Engineer: The target is a Mop domain-containing protein from Bacteroidota, possibly just one domain of it, and the binder is an 82-residue minibinder.

Target: MNILKGNITSIQGSESLSLVKIAVGSNTFTAIIIDTPESETYFKIGNTVNVYFKETEVIIAKNEPLNISIQNKILCNIESIKRGEILSELHLSFGEFTIKSLITTNAVKTLNLKNGDAVLALIKTNEVSLSPND

Starting design: NEEEEEKRKAEKLKEEFEKRGKRLLKNLIKSKKYSLEQKKAIIEIFFTQAEIVLEAIFKHKEKPIAELKKLATYLLKELEKQ

In silico complex, binder last:
């Protein structure tokens, strides 16, 4: 599980859905949030939240221009790769933050991923979850 | 006693997700903005996101996740009755 701290910078809501932007250091994460409480206060601009996403939901792309619907594109460096027979665990950094990605070892080989490489970490908005930081 | 306080906060957050899930169903039943398939997808996304948070907080305890999945199944059945 990836867990980061961030601050809400914008909320665009309609009925049961909200598109929330969260500052995590110099990066912005985007999450679609269901049933934002109108009277509940933890989804307010400026509030601190925990940001959650699974390692299995972090897609890796080469650092190249992408025309893709995924809204979270985080430029990271590969710090290490734990290679298994089928699955490889990537440890990624951006600024002071560290995240993990779990992909197939075949994908690591096909993309020729190495320690020190700059890559894009891609996460869908519906795979990002928020909770209060309290 | 810090461990007990963290457990109480985690149980409170689970209860809030359950209340939100029930309120979500009530609001979706009234909504004319979404199709039945969109309403189902919205409920499924909500509970998937809630499971992610609870998994992190309850440190892979299976009972809270199983209870949330039972609620998700029940709410999807109630939606289909409409």
């Amino acid at each position: 599980m990836n867990i980061l701290k961030g601050n809400i910078t914008s909320i665009q809501g309609s009925e049961s859905l909200s598109l929330v932007k969260i500052a995590v250091g110099s990066n912005t994460f985007t999450a679609i949030i269901i049933d934002t409480p109108e009277s509940e206060t933890y989804f307010k601009i400026g509030n601190t939240v925990n940001v959650y996403f699974k390692e299995t939901e972090v897609i890796i792309a080469k650092n190249e221009p992408l025309n893709i619907s995924i809204q979270n594109k985080i430029l990271c460096n590969i710090e290490s790769i734990k290679r298994g027979e089928i699955l490889s665990e990537l440890h990624l950094s951006f600024g002071e933050f560290t995240i993990k990605s779990l992909i197939t070892t075949n994908a690591v080989k096909t993309l020729n991923l190495k320690n020190g490489d700059a890559v894009l970490a891609l996460i869908k908005t519906n795979e990002v979850s928020l909770s209060p930081n309290d | 006693n810090e461990e007990e306080e963290e457990k109480r906060k985690a149980e409170k957050l689970k209860e809030e997700f359950e209340k939100r899930g029930k309120r979500l169903l009530k609001n979706l039943i009234k909504s004319k903005k979404y199709s039945l398939e969109q309403k189902k997808a919205i409920i499924e996304i909500f509970f998937t996101q809630a499971e992610i948070v609870l998994e992190a907080i309850f440190k892979h305890k299976e009972k809270p996740i199983a209870e949330l999945k039972k609620l998700a199944t029940y709410l999807l059945k109630e939606l289909e009755k409409q």

How does the binder sit?

Analyst: Every structure and outcome here is a computational prediction, not a measurement. The binder's helix 2 lies along the target's strands, with I42, I45 and F46 against target I34, and I52, V53 and A56 against target Y52. Binder Q49 hydrogen-bonds to the target backbone at I32, N126 and V128. Helix 1 and the following loop reach the target around S14 to L17 and I34 to Y42.

Engineer: The first step is K33H. This loop lysine hydrogen-bonds to target S14.

Analyst: It comes out level with the start in the prediction and is not kept. Histidine only grazes target E15, so the bond to S14 seems dispensable.

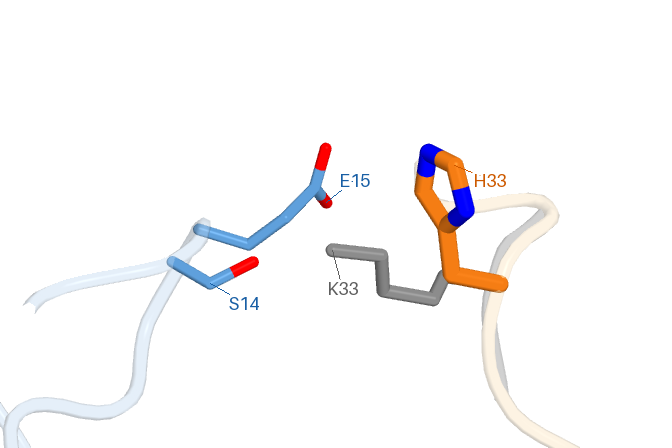
K33H near target S14 and E15, with the old side chain gray, the new one orange and target residues blue. These views use one predicted model apiece and draw its polar contacts as dashes; the text goes by what most predictions agree on, which may be fewer bonds.

Engineer: What about I57V, in helix 2, where isoleucine just brushes target Y52?

Analyst: Another predicted tie, so the start stands. Valine rests against Y52, but binder I52 loses its packing on target Y52 and K54, perhaps cancelling any gain.

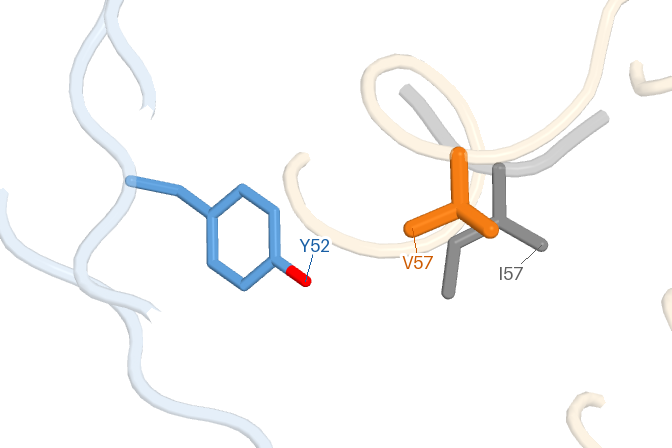
I57V beside target Y52.

Engineer: And I57E, replacing that same lightly touching isoleucine?

Analyst: That comes out ahead in the prediction and becomes the best design so far. Glutamate packs against target Y52 and hydrogen-bonds to it and to S131. Both offer hydroxyls, which a carboxylate can probably exploit where isoleucine and valine cannot.

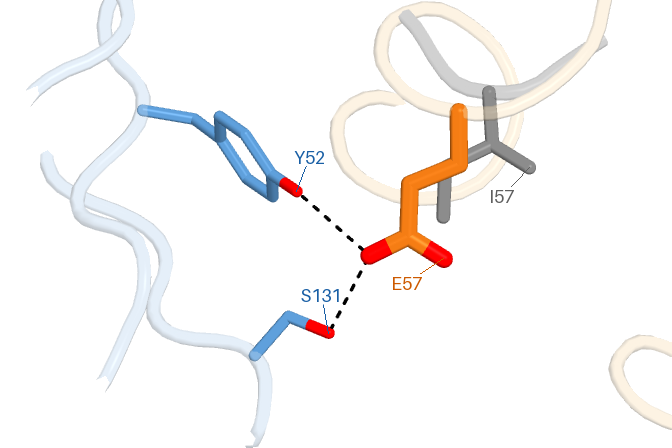
I57E with target Y52 and S131.

Engineer: Next is H60Y, at a loop position with no lasting target contact.

Analyst: The prediction hardly moves, and histidine stays. Tyrosine finds no steady partner either.

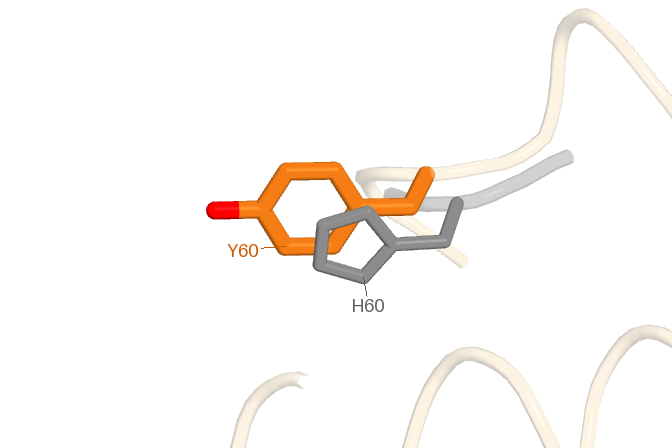
H60Y, with no target residue close enough to draw.

Engineer: V53A shortens a helix 2 side chain that rests on target Y52. What happens?

Analyst: It falls far behind in the prediction. Alanine scarcely reaches target Y52 and S129, and binder Q49 loses its bond to target N126. Valine's bulk probably seats the helix against the ring.

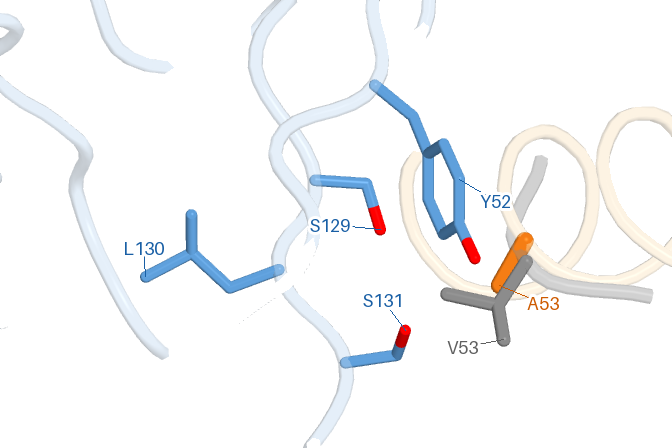
V53A with target Y52, S129, L130 and S131.

Engineer: In E55Q, the helix 2 glutamate being replaced lies against target M1 and forms a salt bridge with K54.

Analyst: The two come out about even in the prediction, and E55 remains. Glutamine makes only glancing contact with either residue, suggesting that the salt bridge adds little.

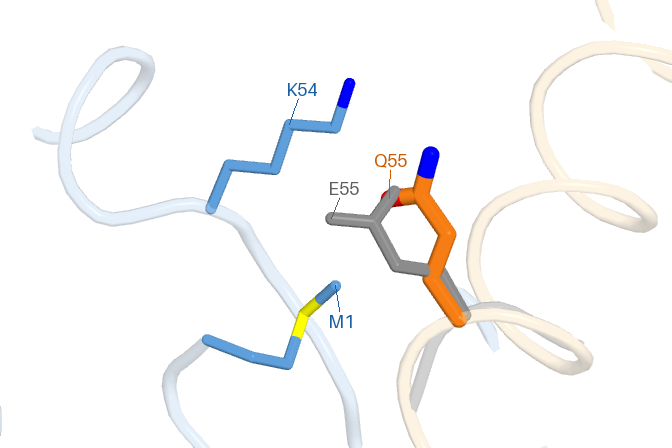
E55Q near target M1 and K54.

Engineer: Now E16Y, K33E and E57K together. Binder E16 sits near the like-charged target E40, K33 contacts target S14 and E15, and E57 bonds to target Y52 and S131.

Analyst: The combination comes out behind in the prediction. Y16 gains a hydrogen bond to target E40. However, E33 puts negative charge beside target E15, and K57 trades the hydroxyl bonds for a salt bridge with target D134. Either could cost something, but their effects cannot be separated.

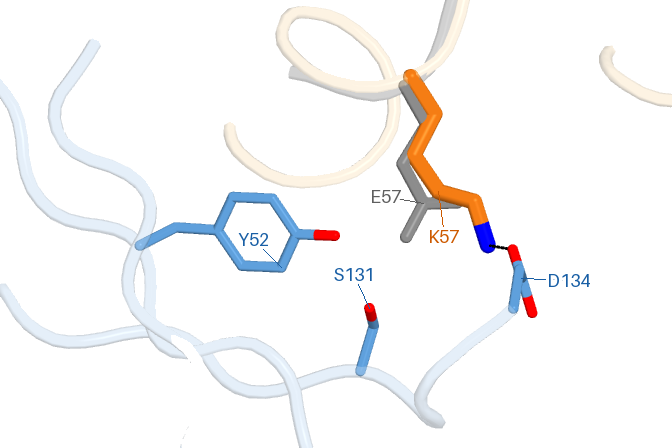
E57K with target Y52, S131 and D134.

Engineer: How about F46L? That helix 2 phenylalanine leans on target I34.

Analyst: Leucine trails the best design so far in the prediction. It still packs against I34, but binder Q49 loses its bond to target N126. The ring may help hold the helix in position.

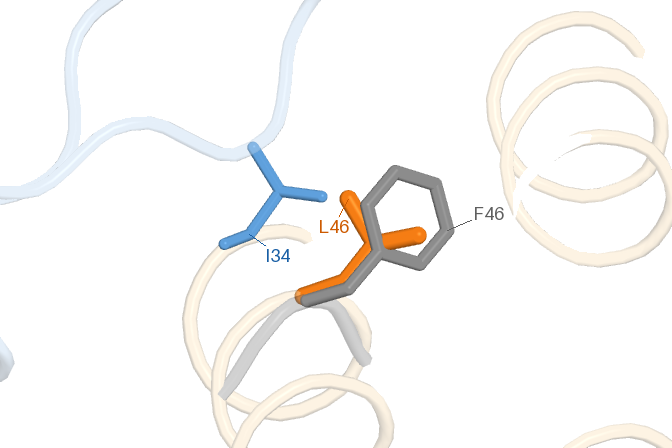
F46L against target I34.

Engineer: Then E16R, F46Y and E55Y. The old residues sit near target E40, on I34, and against M1 and K54, respectively.

Analyst: In the prediction, this set lands far behind. R16 has no steady partner, Y46 still meets target I34, and Y55 keeps M1 without the salt bridge. Binder R20 also loses its bond to the backbone of target I34. Since E55Q tolerates losing the bridge, I suspect another cause, but the contacts do not identify it.

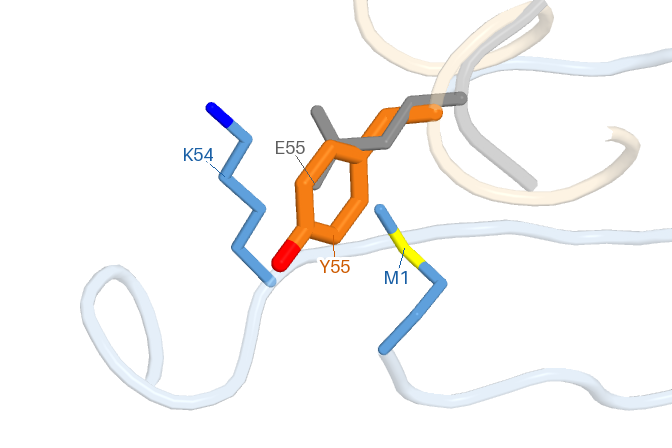
E55Y near target M1 and K54.

Engineer: Q49S, A56M and E57K all lie in helix 2. Q49 bonds to the target backbone, A56 nestles against target M1 and Y52, and E57 bonds to Y52 and S131.

Analyst: They come out far behind in the prediction, with no reliable placement of the binder. Serine may be too short to reach the backbone and methionine may crowd Y52, while lysine removes the useful carboxylate. None can be singled out.

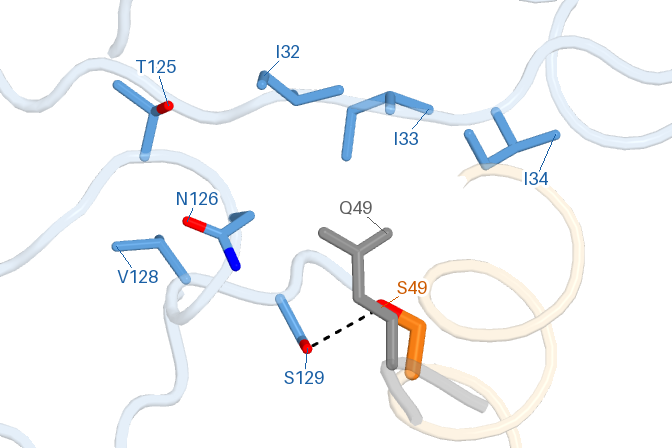
Q49S with target I32, I33, I34, T125, N126, V128 and S129.

Engineer: What does T48R do? This helix 2 threonine has no stable contact with the target.

Analyst: It moves ahead in the prediction and joins I57E in the best design so far. Arginine forms salt bridges with target E127 and the target's own E57. Its length and positive charge likely suit an acidic patch that threonine cannot reach.

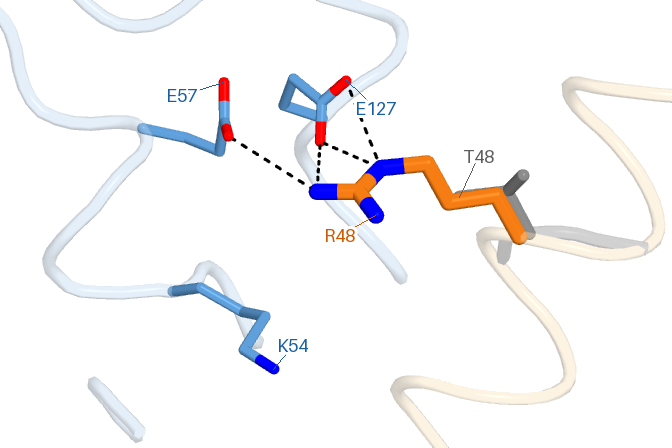
T48R with target K54, E57 and E127.

Engineer: The next step combines E2P, N27K and K33H. In helix 1, E2 has no steady contact and N27 grazes target E15 and S16. K33 contacts target S14 and E15.

Analyst: Together they come out ahead in the prediction, and all are carried forward. K27 hydrogen-bonds to target S16, H33 rests on E15, and P2 stays clear. Binder R20 gains a bond to target T36 while losing a salt bridge with D35. K33H alone made no difference earlier, so K27 is a plausible contributor, though this step does not isolate it.

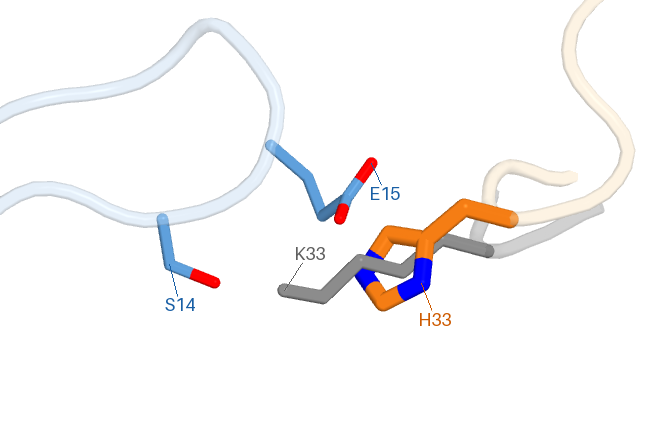
K33H near target S14 and E15.

Engineer: Consider F46L, R48I and Q49I. These replace the ring on target I34, the arginine pairing with target E57 and E127, and the backbone-bonding glutamine.

Analyst: The prediction puts them far behind, and the binder's position becomes too uncertain to read contacts. Isoleucine side chains offer neither charge nor hydrogen bonds, which probably suits this polar surface poorly. F46L also lost ground alone, so the blame may be shared.

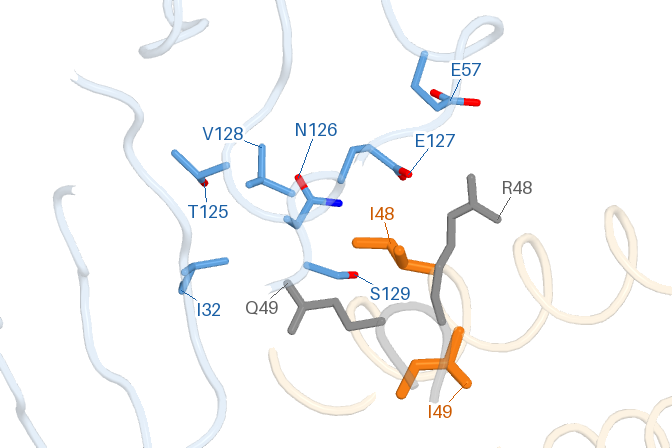
Q49I and R48I, laid onto the earlier design's pose, with target I32, E57, T125, N126, E127, V128 and S129.

Engineer: In helix 1 we have E16R, R20H and L24M. By now E16 touches target E38 and bonds to Y42, R20 bonds to T36 and pairs with E38, and L24 lies on I34.

Analyst: This version comes out behind in the prediction. R16 forms a salt bridge with target E38 and H20 hydrogen-bonds to it, but M24 hardly reaches I34. Binder R23 loses its bridge to E38, and K27 its bond to target S16. The new contacts apparently do not repay the losses.

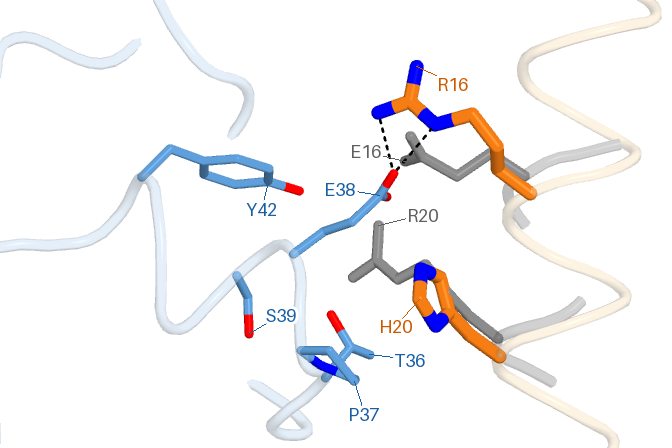
R20H and E16R with target T36, P37, E38, S39 and Y42.

Engineer: And E16D, R20K and K27V? The old side chains bond to target Y42, T36 and S16, respectively.

Analyst: They also finish behind in the prediction. D16 has no lasting contact, K20 only skims target T36 and Y42, and V27 just brushes S16. Shorter reach and fewer bonding groups may explain it, without pointing to any one substitution.

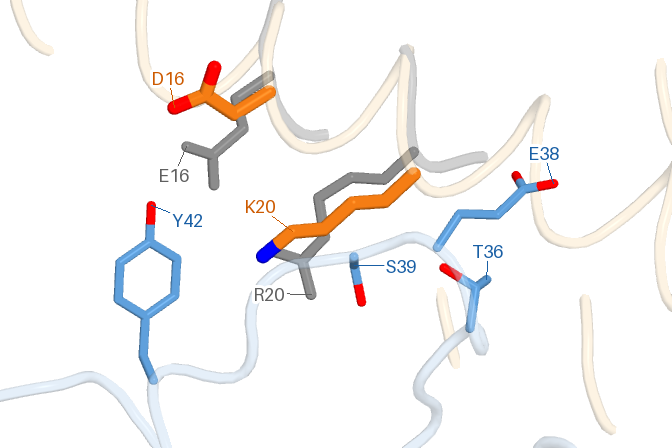
R20K and E16D with target T36, E38, S39 and Y42.

Engineer: K27Q alone replaces the lysine bonded to target S16.

Analyst: Glutamine comes out behind in the prediction. It makes only faint contact with target S16 and D35, and binder E16 and Y34 lose contacts with target Y42 and L17, respectively. Lysine's reach and charge may steady this acidic edge.

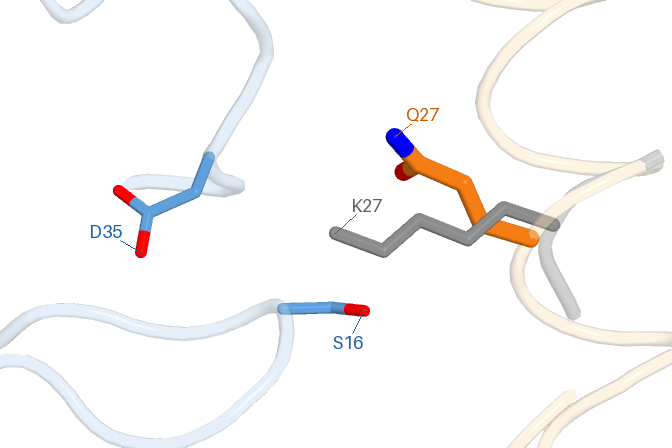
K27Q near target S16 and D35.

Engineer: Now R20K, Y34L and K63E. R20 engages target T36 and E38. Loop residue Y34 bonds to the target backbone at S14 and E15 and packs on L17. K63, in helix 3, has no steady contact.

Analyst: Behind again in the prediction, so none is kept. K20 merely rests on target E38, while L34 and E63 have no stable partners. Losing the bonds from R20 and Y34 is a likely cause, though their shares are unknown.

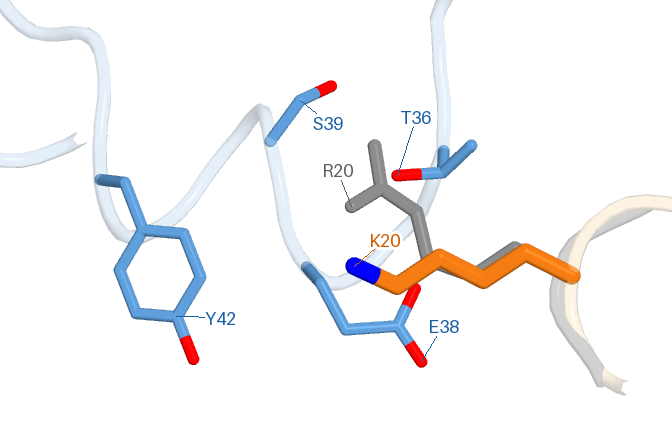
R20K with target T36, E38, S39 and Y42.

Engineer: Which design is best overall?

Analyst: The one carrying E2P, N27K, K33H, T48R and I57E. It comes out far ahead of the start in the prediction, with a confidently modelled interface.

Final design: NPEEEEKRKAEKLKEEFEKRGKRLLKKLIKSKHYSLEQKKAIIEIFFRQAEIVLEAEFKHKEKPIAELKKLATYLLKELEKQ

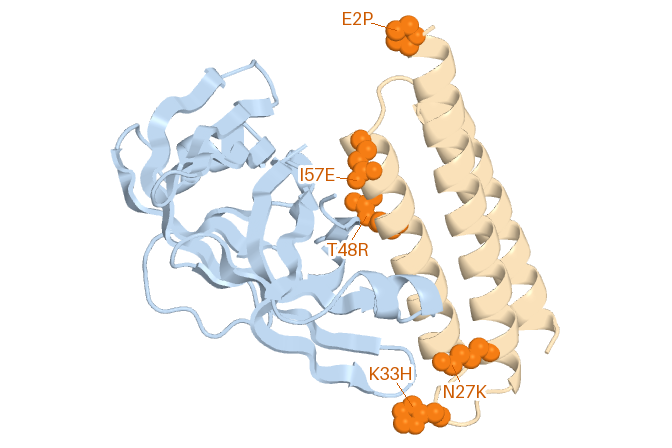
The final complex, with the target pale blue, the binder pale orange and side chains that differ from the start as orange spheres.

Engineer: So what does this target want from a binder?

Analyst: The predictions favor a hydrophobic helix face covering target I34 and Y52, with phenylalanine at binder position 46 and valine at 53. Around that, they favor a long cation at 48 for target E57 and E127, a carboxylate at 57 for target Y52 and S131, and lysine at 27 for target S16.

Keeping Q49 for the target backbone, R20 for target T36 and E38, and Y34 for the stretch from target S14 to L17 also looks favorable, though these change only alongside other substitutions. Binder positions 33, 55 and 60 tolerate histidine, glutamine and tyrosine, respectively. The predictions argue against shrinking 46 or 53, putting glutamine at 27 and, less certainly, replacing long polar side chains with ones that cannot make their bonds.